The target was a DUF5067 domain-containing protein from Companilactobacillus.

Target sequence: MIKDANGDPALLVKYNYTNKTQNNEVPQKVQNTAIMIKQDGQQLNPTSATGDYTTIINNSNTGQVQPGKNFDGALIVKVKNTDSEITMYFKNIQTNEWLDTTQPLKLK

Starting minibinder sequence: SYRLVITIFEAGSNVYIFVFKEDKKGKRKLLRVSKNYLGGDDDDGLSDEELYKKLKKKADHILTFEIDLKN

Predicted starting complex, target first:
């Protein structure tokens, strides 16, 4: 847990994406289609970071990943509270269908 | 504190999700593997470690998330 640019509690999710296809990919598209993060039944909204994380988040919004390359990115979401469990949901990027698998993120 | 490391492999129509817990020393323990098939074959009876190595080579997309959490 970190504080966002407004001083509010936020969850930072760092990631690496490896593109082994023959096509360019956009990291923002991949992260937005592969996962969703909810708290209390609501999808958490993106927010802004300060300091060292600003560059990596901005690069995630504008970059491309060529075939055979990888990309280090990040996203940051504002949490509704620091008490409730957060849950990650996962999607099949190719079919655009949500999976039954979920992952709880325990804040405390 | 600890780190969750979540690796997603997309290979053909199948999605595999490996969840690790990483301690402060950088040691990773595999917590679970989720295998999600869409009309495809099951894995070939591979151990979780063998499957991970196969997917590192053969997956079309590999996405690894790192999330720092408190104990």
């Amino acid at each position: 847990m970190i504080k966002d640019a407004n001083g509010d509690p936020a969850l930072l999710v760092k990631y690496n994406y490896t593109n082994k296809t023959q096509n360019n990919e956009v990291p923002q598209k991949v992260q937005n289609t592969a996962i969703m993060i909810k708290q209390d039944g609501q999808q958490l909204n993106p927010t802004s970071a300060t300091g060292d994380y600003t560059t990596i988040i901005n690069n995630s919004n504008t970059g491309q990943v060529q075939p055979g390359k990888n990309f280090d990115g990040a996203l940051i979401v504002k949490v509704k509270n620091t008490d409730s469990e957060i849950t990650m949901y996962f999607k099949n990027i190719q079919t655009n269908e949500w999976l039954d698998t979920t992952q709880p993120l325990k804040l405390k | 504190s600890y780190r969750l490391v979540i690796t997603i492999f997309e290979a053909g129509s199948n999605v595999y999700i490996f969840v690790f817990k990483e301690d402060k020393k950088g040691k990773r323990k595999l917590l679970r593997v989720s295998k999600n098939y869409l009309g495809g074959d099951d894995d070939d009876g591979l151990s979780d470690e063998e499957l991970y190595k196969k997917l590192k080579k053969k997956a079309d997309h590999i996405l690894t998330f790192e999330i720092d959490l408190k104990n």

All structures and binding outcomes here were predicted by computation, and none was measured in an assay.

Our calculations indicated that swapping F to N at binder position 65 strongly disfavored complex formation. On the binder's fourth strand, F65 had rested against target V13, Y15, I35 and M88. With N65, the binder could not be placed reliably on the target. A small polar amide was probably a poor substitute for an aromatic ring on this hydrophobic patch. The starting sequence remained the working design.

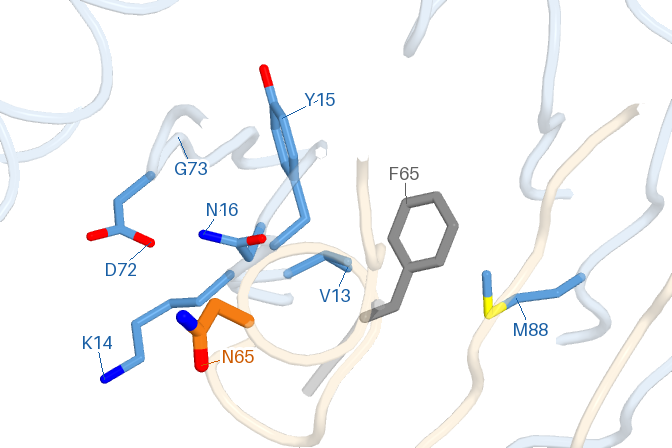
F to N at position 65, laid onto the earlier pose, with the old side chain gray, the new one orange and target residues, including V13, Y15 and M88, blue. Throughout, dashed lines are the polar contacts of just the one model drawn; some don't hold up in repeat predictions, and the text doesn't count them.

The variant with K to E at position 58 was predicted to perform on par with the working design. Either side chain at this helix position only grazed target K20, which may explain why reversing the charge mattered so little. Binder I67 lost contact with target L11, and the swap was not kept.

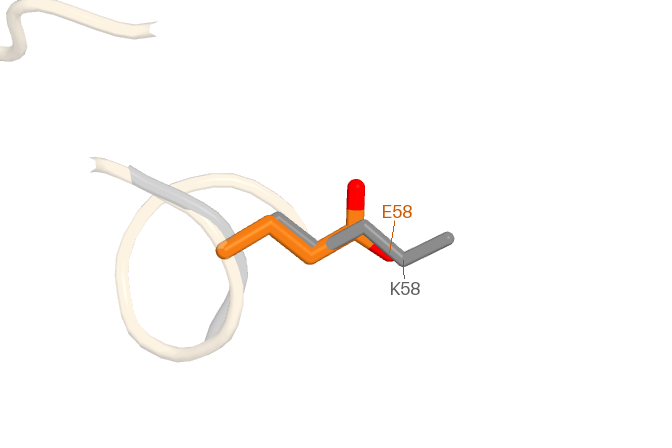
K to E at position 58, with no target residue near enough to draw.

For Y to F at position 2 together with I to P at position 17, the direction of predicted binding was downward. Position 2 had no stable target contact in either form. On the second strand, I17 had leaned on target F90 and T101, whereas P17 met F90 and L99. Binder S13 and V15 gained contacts, but hydrogen bonds from binder E10 to target I93 and from binder G12 to target Q94 disappeared. Proline lacks a backbone NH and may have distorted the strand, though its effect was not isolated. Both swaps were dropped.

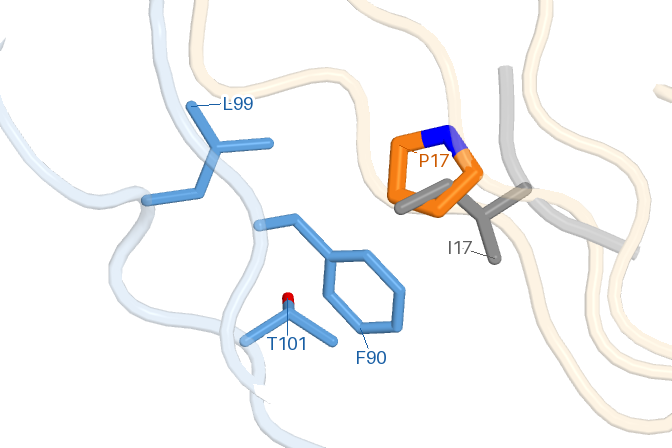
I to P at position 17, beside target F90, L99 and T101.

Our model suggested that I to S at position 62 hindered recognition of the target. Both residues paired the fourth strand's backbone with that of target T18, so the contacts did not explain the decline. One possibility was that isoleucine, being hydrophobic and beta-branched, supported the strand better than serine. I62 stayed.

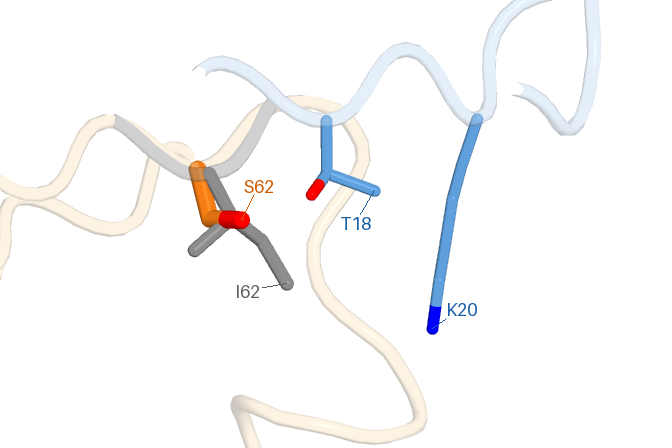
I to S at position 62, beside target T18 and K20.

The binder carrying Y to I at position 37 and L to Q at position 69 outperformed the working design in predicted binding. Loop position 37 made no lasting target contact before or after. On the fourth strand, Q69 preserved leucine's contact with target L105, and also lay against target K106 and hydrogen-bonded to its backbone, a bond that a leucine side chain cannot make.

Elsewhere, binder S34 and N36 gained hydrogen bonds to target T101 and N92, respectively, and binder L63 reached target Q31. Binder R3 no longer sat near the like charge of target K14, while binder G12 and I17 lost their respective contacts with target Q94 and T101. The new amide was a plausible contributor, but neither swap was tested alone. Both entered the working design.

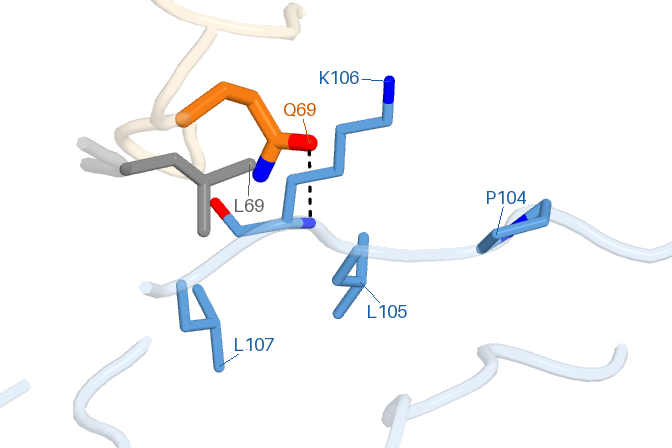
L to Q at position 69, beside target P104, L105, K106 and L107.

Calculations on L to A at position 4 with E to D at position 66 indicated that the pair disfavored complex formation. On the first strand, L4 had touched target Q103, a contact the shorter A4 lost, although binder V19 picked up Q103. D66 retained the fourth strand's backbone pairing with target K14. Either reduced packing or aspartate's weaker preference for strands could have been responsible. Neither swap was retained.

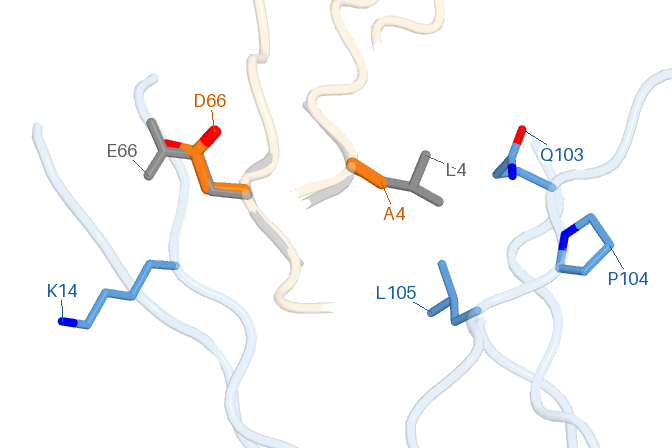
L to A at position 4 and E to D at position 66, with target K14, Q103, P104 and L105.

Against the target, the variant combining K to E at position 58 with I to V at position 62 was computed to do about as well as the working design. E58 merely brushed target K20. V62 held the backbone bond to target T18 but gave up the packing against T18 and K20 that I62 showed in this design. Given the earlier serine result, a branched, hydrophobic residue seemed to matter more here than isoleucine's extra reach. The working design was unchanged.

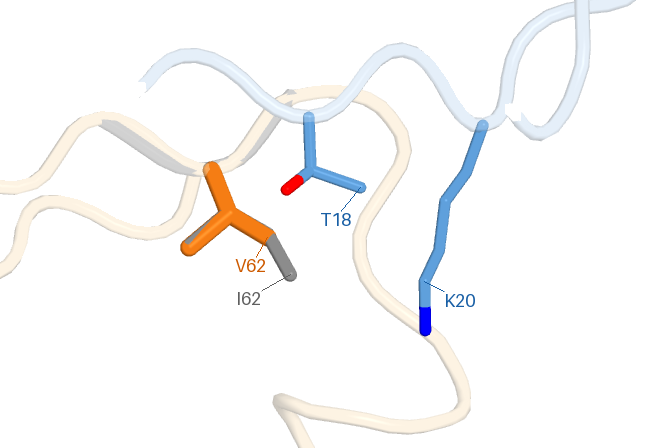
I to V at position 62, beside target T18 and K20.

For I to L at position 6, predicted binding moved in no clear direction. Both isomers sat on the first strand against target F90 and Q103, suggesting that this surface accepted either shape of aliphatic side chain. I6 was left in place.

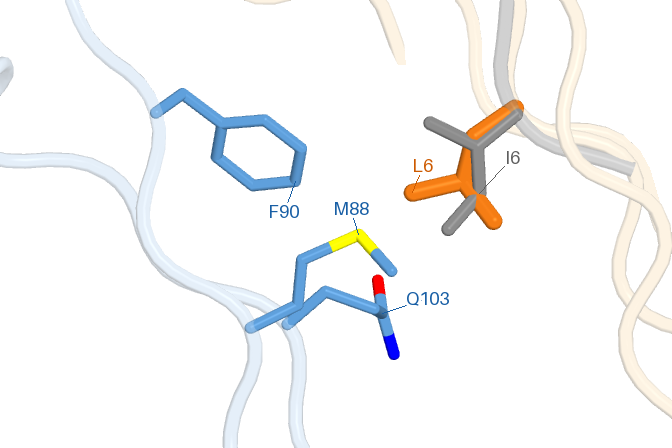
I to L at position 6, beside target M88, F90 and Q103.

The model suggested that H to Y at position 61 with I to Y at position 62 severely hindered recognition. H61 had hydrogen-bonded to target Y17 and nestled among Y17, T21, E25 and I93. Y61 lost the bond and touched only target Y17 and I93. Y62 remained paired with and packed against target T18 but lost K20. Along the same strand, binder L63 lost target Y15 and Q31, and binder Q69 lost its packing against target K106, although on the second strand I17 regained target T101. The adjacent bulky rings may have unsettled the fourth strand, but their effects could not be separated. Both were discarded.

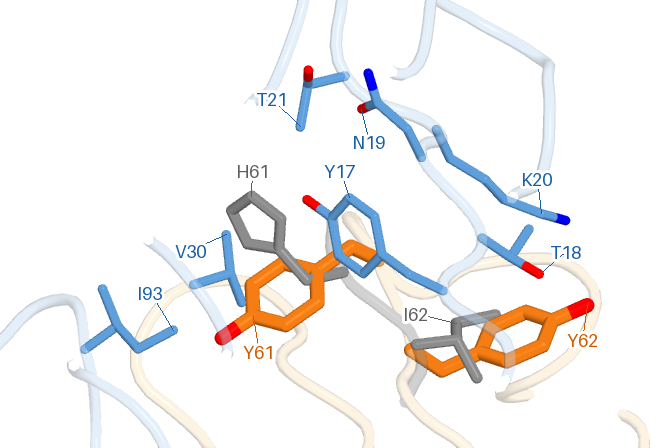
H to Y at position 61 and I to Y at position 62, among target residues including Y17, T18, K20, T21 and I93.

Carrying K to T at position 70, the binder matched the working design in predicted binding. Both loop residues made a backbone bond with target K106 and lay against L107 and K108. T70 added a hydrogen bond to the backbone of target K108, perhaps worth little where water could compete for it. The swap was not adopted.

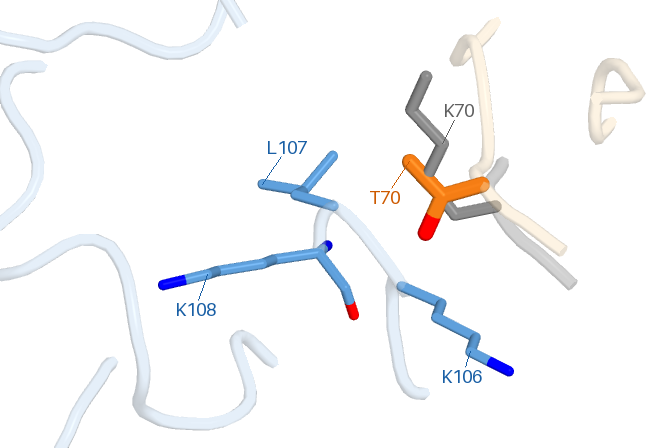
K to T at position 70, beside target K106, L107 and K108.

Our calculations indicated that I to V at position 67 was roughly neutral toward complex formation. On the fourth strand, I67 had touched target V13 and L105, while V67 reached only L105. Valine's similar branching and hydrophobicity probably made the trimming tolerable. The working design kept I67.

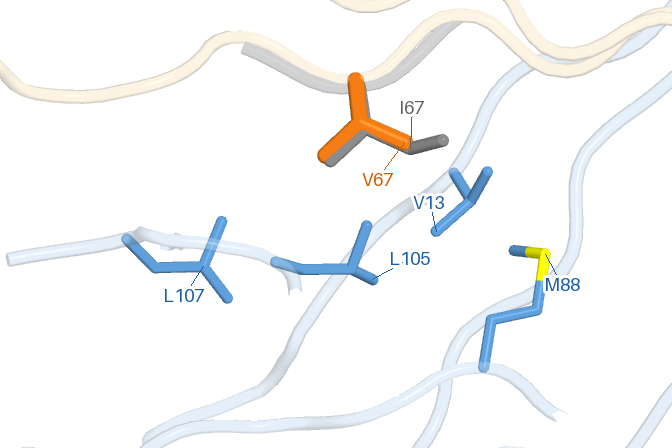
I to V at position 67, beside target V13, M88, L105 and L107.

The variant with N to H at position 36 was predicted to perform better than the working design. On the third strand, N36 had rested on target L99 and hydrogen-bonded to N92. H36 kept the L99 contact and bonded to target T101 instead, as N36 had in the starting design. Binder I17 regained target T101, while binder H61 lost target T21 and binder L63 lost target Y15 and V30. Histidine may have suited this mixed surface by offering a flat ring to the leucine and a polar nitrogen to the threonine. H36 joined I37 and Q69 in the working design.

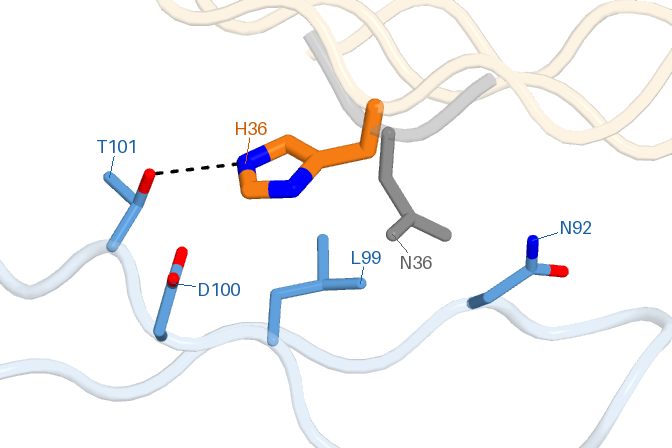
N to H at position 36, beside target N92, L99, D100 and T101.

With L to I at position 38, predicted binding stayed about level. This loop position only skimmed target N92 and T95 with either residue, so rearranging the side chain probably had little to act on. The swap was not carried forward.

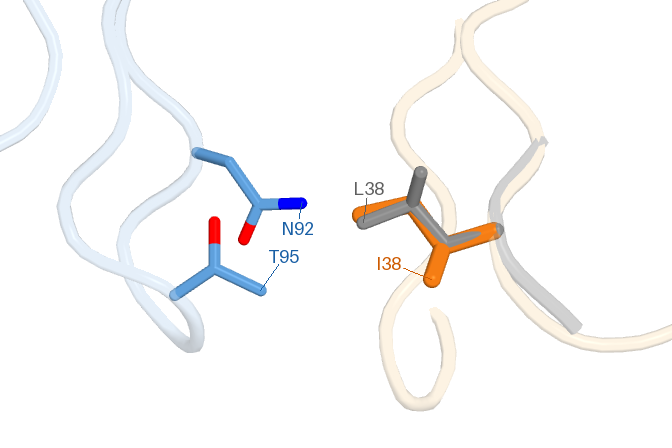
L to I at position 38, beside target N92 and T95.

Our model suggested that H to W at position 36 with I to S at position 67 greatly impaired recognition. W36 lost histidine's hold on target L99 and T101 and found no stable replacement, and binder I17 and S34 also let go of T101. S67 gave up isoleucine's contact with target V13 and only brushed L105 and K106. New contacts from binder L63 to target Y15 and V30, and from binder F65 to target M88, did not compensate. Tryptophan may have been too large, serine too small and polar, or both. The pair was dropped.

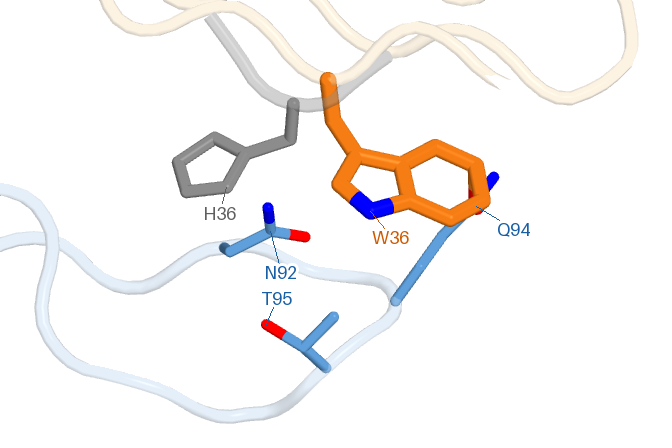
H to W at position 36, with the old binder laid onto the new pose, near target N92, Q94 and T95.

The binder bearing R to M at position 32 and F to W at position 65 fell far short of the working design in modelled binding. From the third strand, R32 had hydrogen-bonded to target Q103 and the backbone of T102. Methionine's side chain could not donate such bonds and only grazed target T101. W65 kept target V13, Y15 and I35, lost Q31, and added L75 and M88. Binder G12, K57 and H61 also gained contacts, while binder L63 lost target Q31. Losing arginine's bonds was a plausible cause, but crowding by tryptophan could not be excluded. Neither swap was kept.

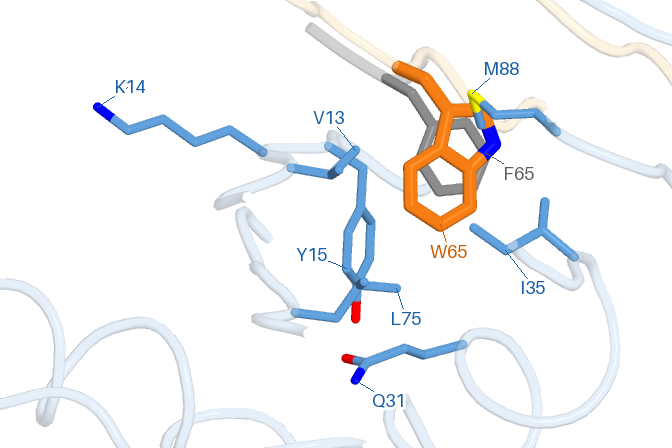
F to W at position 65, among target residues including V13, Y15, I35, L75 and M88.

Calculations indicated that K to E at position 56 with K to N at position 57 strongly disfavored complex formation. In the helix, the backbone of K56 had hydrogen-bonded to target K20. E56 scarcely reached that residue, and N57 lost the light contact K57 had made with it. Binder L63 and F65 lost target Q31, though F65 gained target M88. Simple charge pairing with target K20 would have favored glutamate, so the swaps may instead have shifted the helix. Both were rejected.

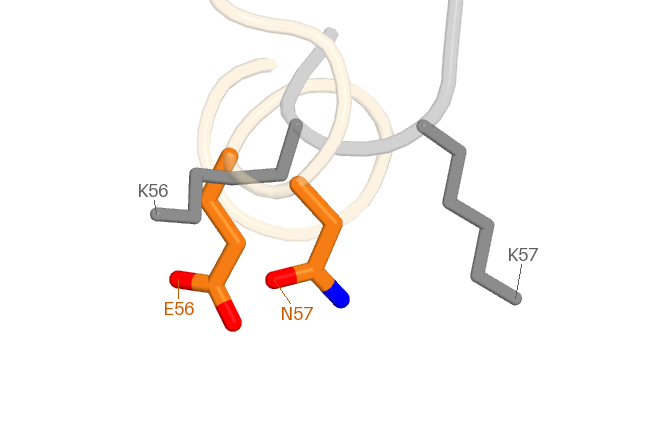
K to E at position 56 and K to N at position 57, with the old binder laid onto the new pose and no target residue near enough to draw.

The best design overall carried Y to I at position 37, L to Q at position 69 and N to H at position 36. Its predicted binding was far better than that of the starting design, and its interface was modelled with confidence.

Final sequence: SYRLVITIFEAGSNVYIFVFKEDKKGKRKLLRVSKHILGGDDDDGLSDEELYKKLKKKADHILTFEIDQKN

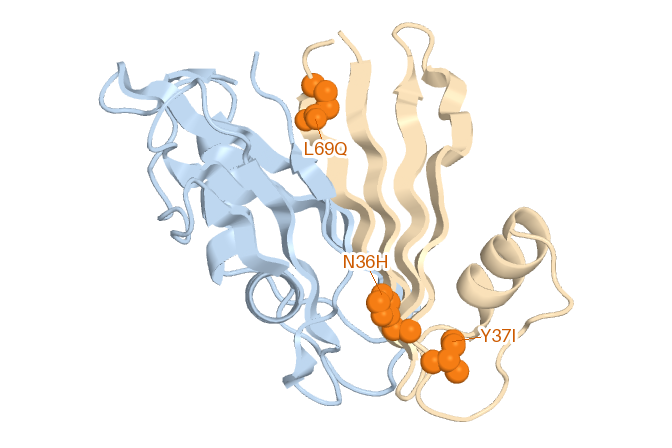
The whole final complex, with the target pale blue, the binder pale orange and side chains that differ from the start as orange spheres.

The predictions favored a binder whose fourth strand paired with the target backbone, through binder D60, I62, T64 and E66 opposite target K20, T18, N16 and K14. On that strand they favored F65 for the hydrophobic patch around target V13, Y15 and I35, and a branched hydrophobic residue, I or V, at positions 62 and 67. Aliphatic side chains at binder positions 4, 6, 8, 15 and 17 covered the surface around target F90, L99 and Q103, with I or L serving at position 6.

The preferred design also placed hydrogen-bonding side chains around this packing: binder H36 at target T101, binder R32 at target T102 and Q103, binder H61 at target Y17, and binder Q69 at target K106. Of these, only H36 was tested on its own, and Q69 arrived together with I37.

The predictions argued directly against the small polar residues N at position 65 and S at position 62. Paired swaps gave less specific warnings against proline in the second strand, bulky rings at positions 36, 61 and 62, serine at position 67, tryptophan at position 65, shortening L4 or E66, and replacing R32 or the helix residues K56 and K57.